# Fitting a nanobody to a TrmB family regulator

A lone tryptophan sits in a helix of the target, a TrmB family transcriptional regulator from Thermoplasmata, shown here as what may be a single domain. The binder is a nanobody whose three CDR loops and framework all touch this largely helical site. Every structure and binding effect here comes from computation, not measurement.

Target: MKYVPVEDDIKCSDIFHYLLDLNELDMKVYRHLSTDTKRADEIAEKIGKDRSTIHRSLQKLISCGLCKRERHLLDGGGHYYVYTAVPPEIVKKMVKSCIDSWYENMNDALKHFDDEFFSEK

Starting nanobody: QVQLQESGGGLVQPGGSLRLSCAASGRTFNIISGSWFRQAPGKEREFVATATGNGGFTFYADSVQGRFTVSRDNAKNTVYLQMNSLKPEDTAVYYCAIKDFSGGGLVKTYWGQGTQVTVSS

Here is the predicted structure of the unmutated complex.
């Protein structure tokens, strides 16, 4: 059996890694958003990665419901995007839904234990 | 061997509708979330929509909010994207991404090969 580590307290980073398939860079990007709204180039500079790498990580975080993108207009025309962490209460509800799905699937497998092993054939 | 089979793409007139499907096969799946991304020629791949949990949480990119609906059929291990009021700007290859926890407590992300959606007169 492969493990979720349970010897120590489970941390949010463990949940994000195991349930959302987020890597270390993704979590680093997310932490930079938890304090304020940022542009991708600001995050790229702080982390020391190119902008396209940060953009891919931001799209992944958006797809997981952890951040949002907003468009802002420039005075001379054009626009830029800023990224903001989704409010924690919403993130908690979404992650709880994922945990519940995981739990239900494991329980369903267990409920069919006797059929799987004793119904034979 | 895991297979994701995307379908439902094609050529459609502006204002038309398409329904994309992404079916997972090859074994039993315990899908945590299903997402759609798209990539237009010369652009980076961008997030479109996600359904997470048992379909209870959905989120969308700003550009498709109100026009696209993502959903899941867990009995068929299938994720759908209903696309209404299509615009030429929606022209792209659409990719399905499924997060599944199969055999070991770790979630893995599986990607489809993509299906072309073309919106033009």
């Amino acid at each position: 059996m492969k493990y979720v580590p349970v010897e120590d307290d489970i941390k949010c980073s463990d949940i994000f890694h195991y349930l959302l398939d987020l890597n270390e860079l993704d979590m680093k990007v997310y932490r930079h958003l938890s304090t304020d709204t940022k542009r991708a180039d600001e995050i790229a500079e702080k982390i020391g990665k190119d902008r396209s790498t940060i953009h891919r990580s931001l799209q992944k975080l958006i797809s997981c419901g952890l951040c949002k993108r907003e468009r802002h207009l420039l005075d001379g025309g054009g626009h830029y995007y800023v990224y903001t962490a989704v409010p924690p209460e919403i993130v908690k509800k979404m992650v709880k839904s994922c945990i519940d799905s995981w739990y239900e699937n494991m329980n369903d497998a267990l409920k069919h234990f006797d059929d799987e092993f004793f119904s034979e054939k | 061997q895991v297979q994701l089979q995307e379908s439902g793409g094609g050529l459609v007139q502006p204002g038309g509708s398409l329904r994309l499907s992404c079916a997972a096969s090859g074994r039993t799946f315990n899908i945590i979330s299903g997402s759609w991304f798209r990539q237009a020629p010369g652009k980076e791949r961008e997030f479109v929509a996600t359904a997470t949990g048992n379909g209870g949480f959905t989120f969308y990119a700003d550009s498709v909010q109100g026009r696209f609906t993502v959903s899941r059929d867990n009995a068929k291990n299938t994720v759908y994207l209903q696309m209404n009021s299509l615009k030429p700007e929606d022209t792209a290859v659409y990719y399905c991404a499924i997060k599944d926890f199969s055999g070991g407590g770790l979630v893995k992300t599986y990607w489809g090969q993509g299906t072309q959606v073309t919106v033009s007169s």

Numbering is sequential along each chain rather than by an antibody scheme. All swaps are in the binder, and each variant is compared with the running best, initially the starting nanobody.

## Lysine 108 to arginine

Problem: Does the choice of positive side chain matter here in CDR3?

Solution: The swap is predicted to be neutral and is not kept. Both residues only graze target Asp21, so arginine keeps the charge without adding a contact.

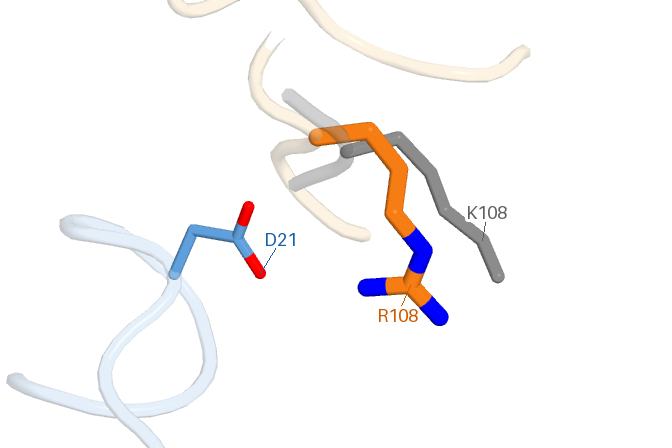
Lysine 108 to arginine beside target Asp21, with old side chains gray, new ones orange and target residues blue. The close-ups each come from a single predicted structure, whose polar contacts are dashed; only those that persist from model to model count as bonds in the text.

## Serine 35 to isoleucine, valine 107 to isoleucine, threonine 109 to methionine

Problem: How do larger nonpolar residues fare in CDR1 and CDR3?

Solution: The variant underperforms badly in silico, with no reliable pose. In the running best, Ser35 grazes target Ser63, Val107 rests on target Tyr18 and Leu19, and Thr109 hydrogen-bonds to target Asp21. Losing threonine's hydroxyl may hurt, as may crowding.

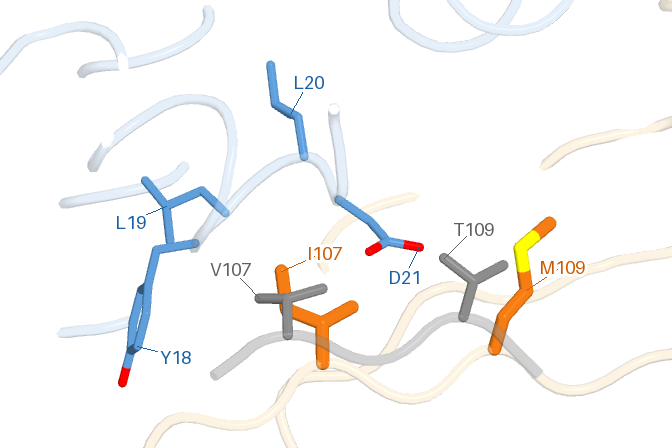
Valine 107 to isoleucine and threonine 109 to methionine, with target Tyr18 through Asp21.

## Phenylalanine 59 to arginine, phenylalanine 101 to isoleucine, valine 107 to serine

Problem: What follows from exchanging two rings and a valine?

Solution: The set is predicted to be strongly deleterious, and its placement is uncertain. Binder Phe59 normally covers target Cys64, Gly65 and Met94, while Phe101 meets target Trp102 and Met106. Arginine and serine plausibly suit nonpolar patches poorly, though no swap is isolated.

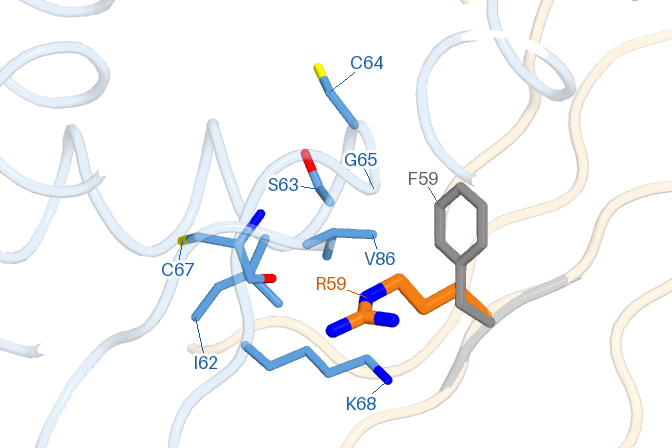
Phenylalanine 59 to arginine, overlaid on the earlier pose near target Ile62 through Gly65.

## Isoleucine 32 to serine, threonine 50 to phenylalanine, phenylalanine 101 to lysine

Problem: What does one swap in each CDR do?

Solution: This variant heavily underperforms in silico and cannot be placed reliably. Binder Ile32 lies against target Cys98 and Trp102, and Thr50 hydrogen-bonds to the backbone of target Ser63. Serine offers less packing, phenylalanine lacks the hydroxyl, and lysine brings charge near the tryptophan. Any could contribute.

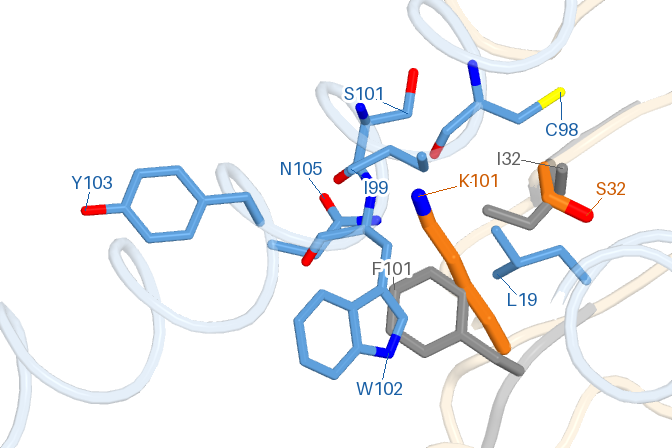
Phenylalanine 101 to lysine and isoleucine 32 to serine, overlaid on the earlier pose near target Cys98 and Trp102.

## Glycine 53 to methionine, glycine 104 to aspartate, leucine 106 to phenylalanine

Problem: How do CDR2 and CDR3 respond to added bulk?

Solution: The combination is predicted to be highly deleterious, leaving no dependable pose. Binder Gly53 skims target Ser97, Cys98 and Ser101, Gly104 skims the target's N-terminus, and Leu106 leans on target Tyr18. Replacing the glycines may crowd these spots or restrict the loops.

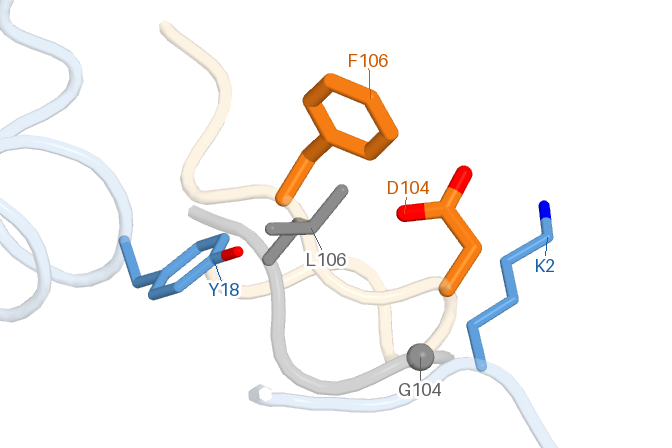
Leucine 106 to phenylalanine and glycine 104 to aspartate, overlaid on the earlier pose near target Tyr18 and Lys2.

## Phenylalanine 57 to serine

Problem: What does a small polar residue do at this CDR2 position?

Solution: Alone, it is predicted to be severely deleterious, and no trustworthy pose emerges. The binder's ring lies across target Lys93, Met94 and Ser97. Serine is probably too small and polar to cover the methionine.

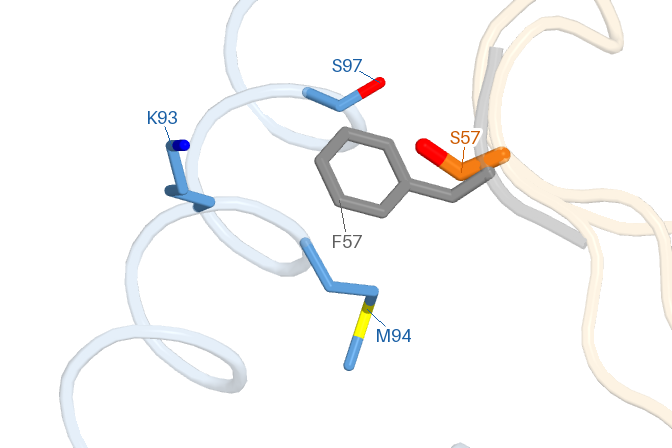
Phenylalanine 57 to serine, overlaid on the earlier pose near target Lys93, Met94 and Ser97.

## Asparagine 30 to arginine

Problem: How does a long, positive side chain fare in CDR1?

Solution: It outperforms by a wide margin in silico and becomes the running best. Both residues touch target Asn105, but backbone hydrogen bonds appear elsewhere, from binder Arg45 to target His55 and binder Asn54 to target Ser97. Arginine may suit this acid-bearing helix, although its own contact does not explain the gain.

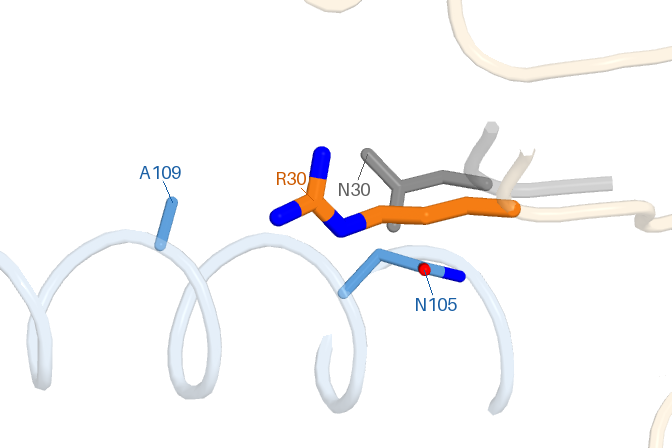
Asparagine 30 to arginine, with target Asn105 and Ala109.

## Phenylalanine 57 to isoleucine, phenylalanine 101 to leucine, glycine 103 to serine

Problem: What happens when branched chains replace two rings and a glycine gains a side chain?

Solution: The variant underperforms in silico. Binder Ile57 keeps the ring's partners, Leu101 still touches target Trp102 and Asn105, and Ser103 only brushes target Lys2. Binder Asn54 loses its backbone bond to target Ser97, which may contribute.

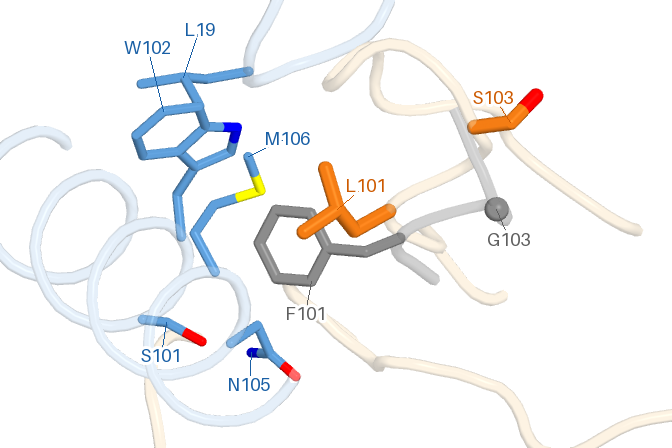
Phenylalanine 101 to leucine and glycine 103 to serine, with target Trp102, Asn105 and Met106.

## Isoleucine 32 to valine, phenylalanine 57 to isoleucine, valine 107 to alanine

Problem: What is the effect of trimming three nonpolar side chains?

Solution: Trimming is predicted to be deleterious. Binder Val32 loses target Cys98, and Ile57 loses target Ser97. Ala107 keeps the backbone bond to target Tyr18 but no longer nestles against it. Thinner packing is a plausible cause, and binder Asn54 again loses its bond to Ser97.

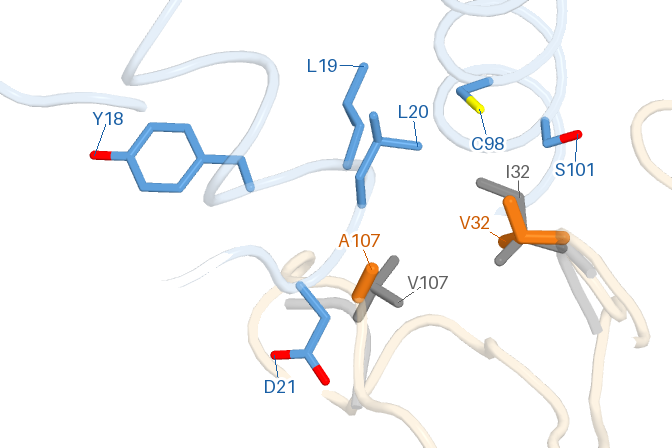
Valine 107 to alanine and isoleucine 32 to valine, with target Tyr18, Leu19, Cys98 and Ser101.

## Phenylalanine 57 to glutamine, phenylalanine 59 to isoleucine, glycine 104 to arginine

Problem: What comes of replacing both CDR2 rings while adding charge to CDR3?

Solution: In silico, the variant underperforms sharply. Binder Gln57 and Arg104 find no lasting partner, and Ile59 merely skims target Ile62 through Gly65. Binder positions 52, 57 and 59 all let go of target Met94, and Asn54 loses hydrogen bonds, suggesting that CDR2 loosens.

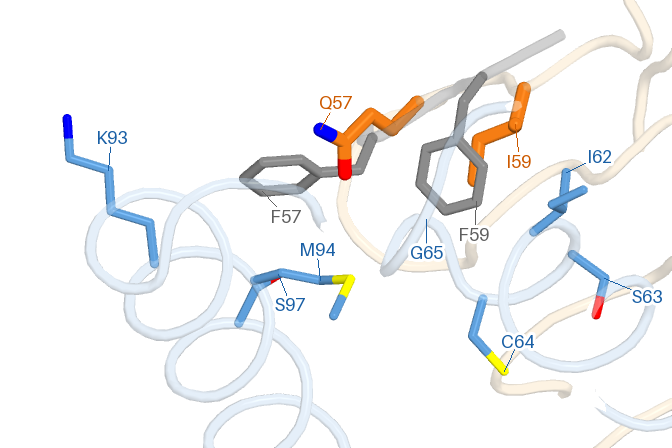
Phenylalanine 59 to isoleucine and phenylalanine 57 to glutamine, with target Gly65 and Met94.

## Asparagine 54 to arginine

Problem: How does a positive charge fare in CDR2?

Solution: The swap is predicted to be deleterious. Arginine turns a hydrogen bond with target Glu104 into a salt bridge and leans on target Ser97 and Asp100, but the backbone bond to target Ser101 disappears. The salt bridge may not repay that loss.

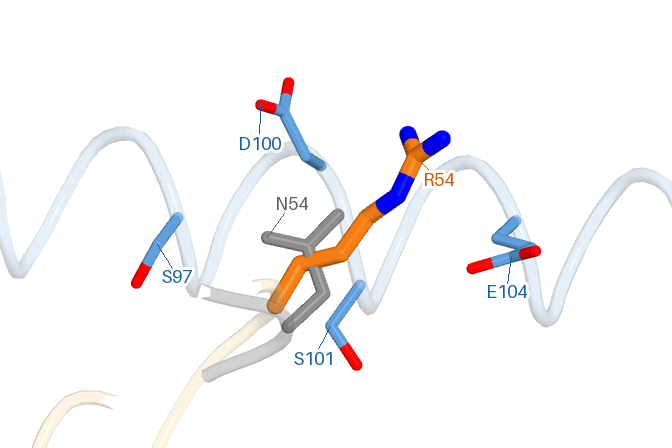
Asparagine 54 to arginine, with target Ser97, Asp100, Ser101 and Glu104.

## Threonine 52 to isoleucine, asparagine 54 to arginine, glycine 55 to aspartate

Problem: How does the same arginine behave with two neighboring swaps?

Solution: The trio is predicted to be beneficial and becomes the running best. Binder Ile52 reaches target Cys98 as well as Met94, nonpolar partners that suit it. Arg54 pairs with target Glu104, this time keeping the Ser101 bond. The backbone of binder Asp55 bonds to target Ser97, though its charge sits near target Asp100. Since arginine alone underperforms, its neighbors appear to make the difference, but their shares are unknown.

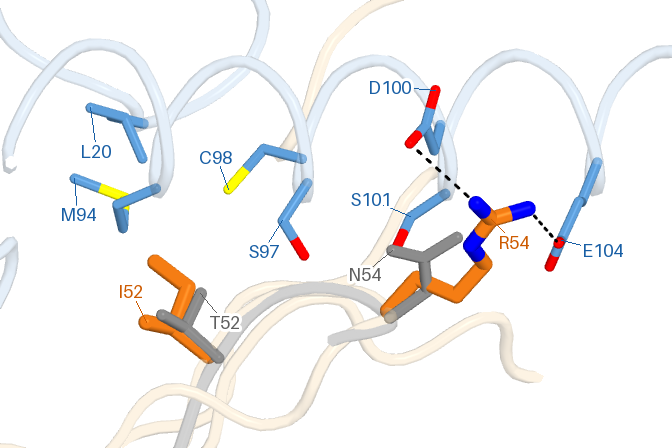
Asparagine 54 to arginine and threonine 52 to isoleucine, with target Met94, Cys98 and Glu104.

## Threonine 50 to tyrosine, arginine 54 to asparagine, phenylalanine 57 to methionine

Problem: What happens when asparagine returns amid other CDR2 swaps?

Solution: The variant underperforms drastically in silico, without a credible pose. Asparagine cannot form the salt bridge to target Glu104, and methionine replaces the ring on target Met94. Tyrosine may be too large for binder Thr50's place against target Ser63, echoing the earlier phenylalanine there.

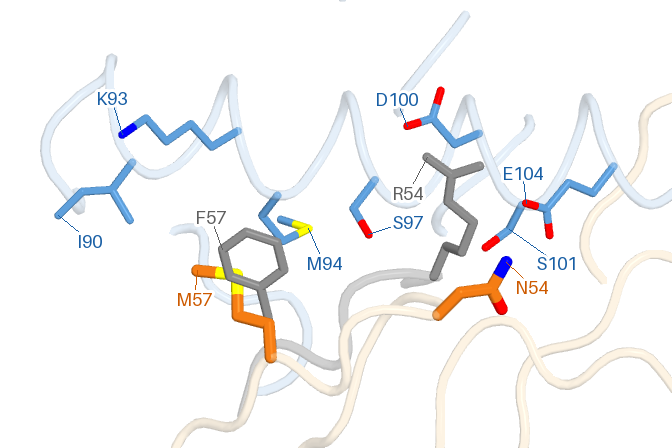
Arginine 54 to asparagine and phenylalanine 57 to methionine, overlaid on the earlier pose near target Met94 and Glu104.

## Serine 35 to methionine

Problem: What does a longer side chain do at this CDR1 position?

Solution: It is predicted to be strongly deleterious. Methionine presses on target Ser63, which serine only grazes. Binder Ile52 shifts from target Cys98 to Cys64, while binder Phe37 loses target Gln59 and binder Phe59 loses target Met94. The extra bulk seems to displace its neighbors.

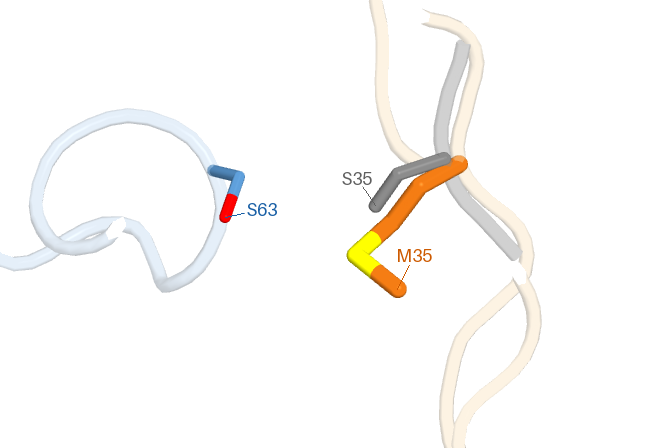
Serine 35 to methionine beside target Ser63.

## Serine 35 to glutamate, phenylalanine 59 to isoleucine, leucine 106 to tyrosine

Problem: How do an acid, a branched chain and a ring fare together?

Solution: They underperform greatly in silico, and the pose is unresolved. Glutamate may crowd target Ser63, as methionine seems to. Isoleucine also removes the ring from target Gly65 and Met94, and tyrosine adds bulk beside target Tyr18, so the cause remains open.

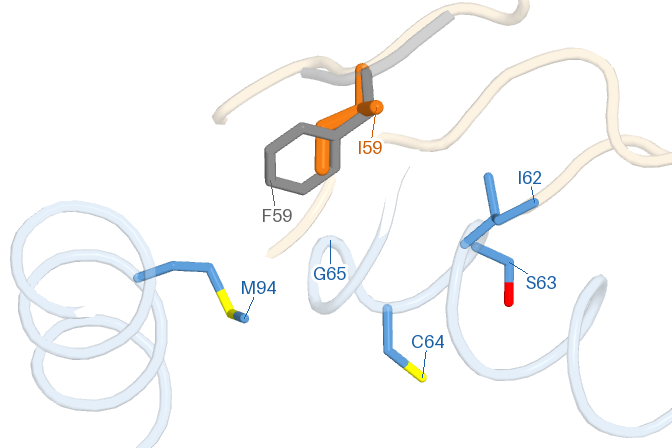
Phenylalanine 59 to isoleucine, overlaid on the earlier pose near target Gly65 and Met94.

## Glycine 56 to leucine, phenylalanine 57 to isoleucine, phenylalanine 101 to glutamine

Problem: What do two branched chains in CDR2 and an amide in CDR3 do?

Solution: The variant outperforms in silico and becomes the running best. Binder Gln101 still lies against target Trp102 and Asn105, and now hydrogen-bonds to Asn105 and the Trp102 backbone. Ile57 holds target Met94, while Leu56 has no stable partner. Binder Asp55 gains a bond to target Ser97 and clears Asp100, though Arg54 loses its Ser101 bond. Glutamine's amide plausibly helps, but no variant isolates it.

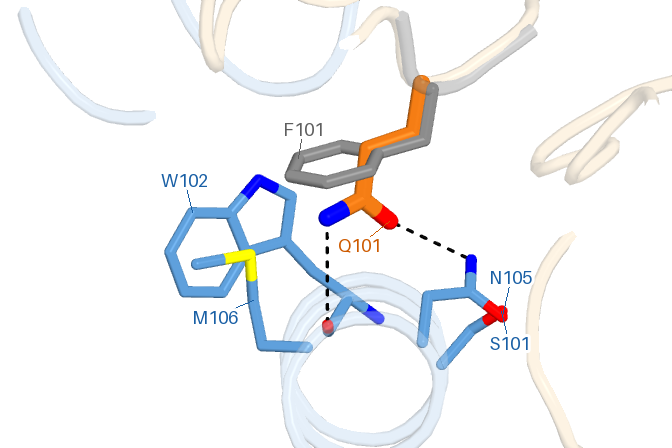
Phenylalanine 101 to glutamine, with target Ser101, Trp102, Asn105 and Met106.

## The resulting design

That last variant is the overall best. It far outperforms the start in silico, with a confidently modelled interface, and carries Arg30, Ile52, Arg54, Asp55, Leu56, Ile57 and Gln101.

Final nanobody: QVQLQESGGGLVQPGGSLRLSCAASGRTFRIISGSWFRQAPGKEREFVATAIGRDLITFYADSVQGRFTVSRDNAKNTVYLQMNSLKPEDTAVYYCAIKDQSGGGLVKTYWGQGTQVTVSS

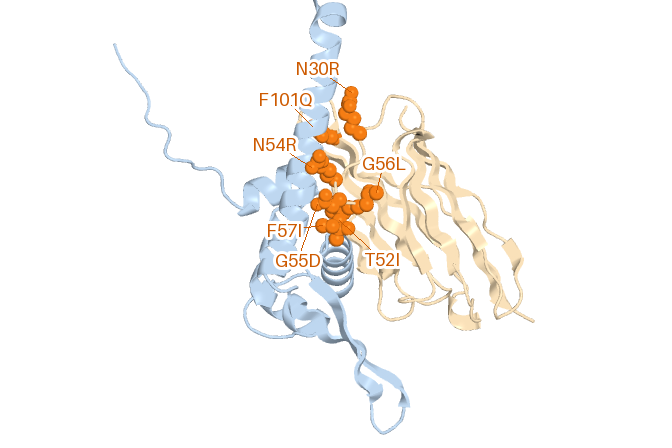
The final complex, with the target pale blue, the binder pale orange and side chains that differ from the start as orange spheres.

## What this target wants

The predictions favor nonpolar cover for target Met94 and Cys98, supplied by binder Ile32, Ile52 and Ile57, with polar partners farther along that helix. Binder Arg30, the clearest single gain, ultimately pairs with target Asp108. Arg54 pairs with target Glu104 but is favored only alongside Ile52 and Asp55. Gln101 offers packing and hydrogen bonds at target Trp102 and Asn105.

Around target Ser63, the models favor keeping binder Phe59, the framework rings Phe37 and Phe47, and small residues at 35 and 50. Binder Leu106, Val107 and Thr109 hold target Tyr18 through Asp21 by packing and hydrogen bonds.

The clearest things to avoid are bulk at binder position 35 and a small polar residue at 57. Rings at 50 and replacements for Phe59 are also disfavored, though only tested in combination. An added contact or salt bridge is no guarantee of better predicted binding when neighboring contacts give way.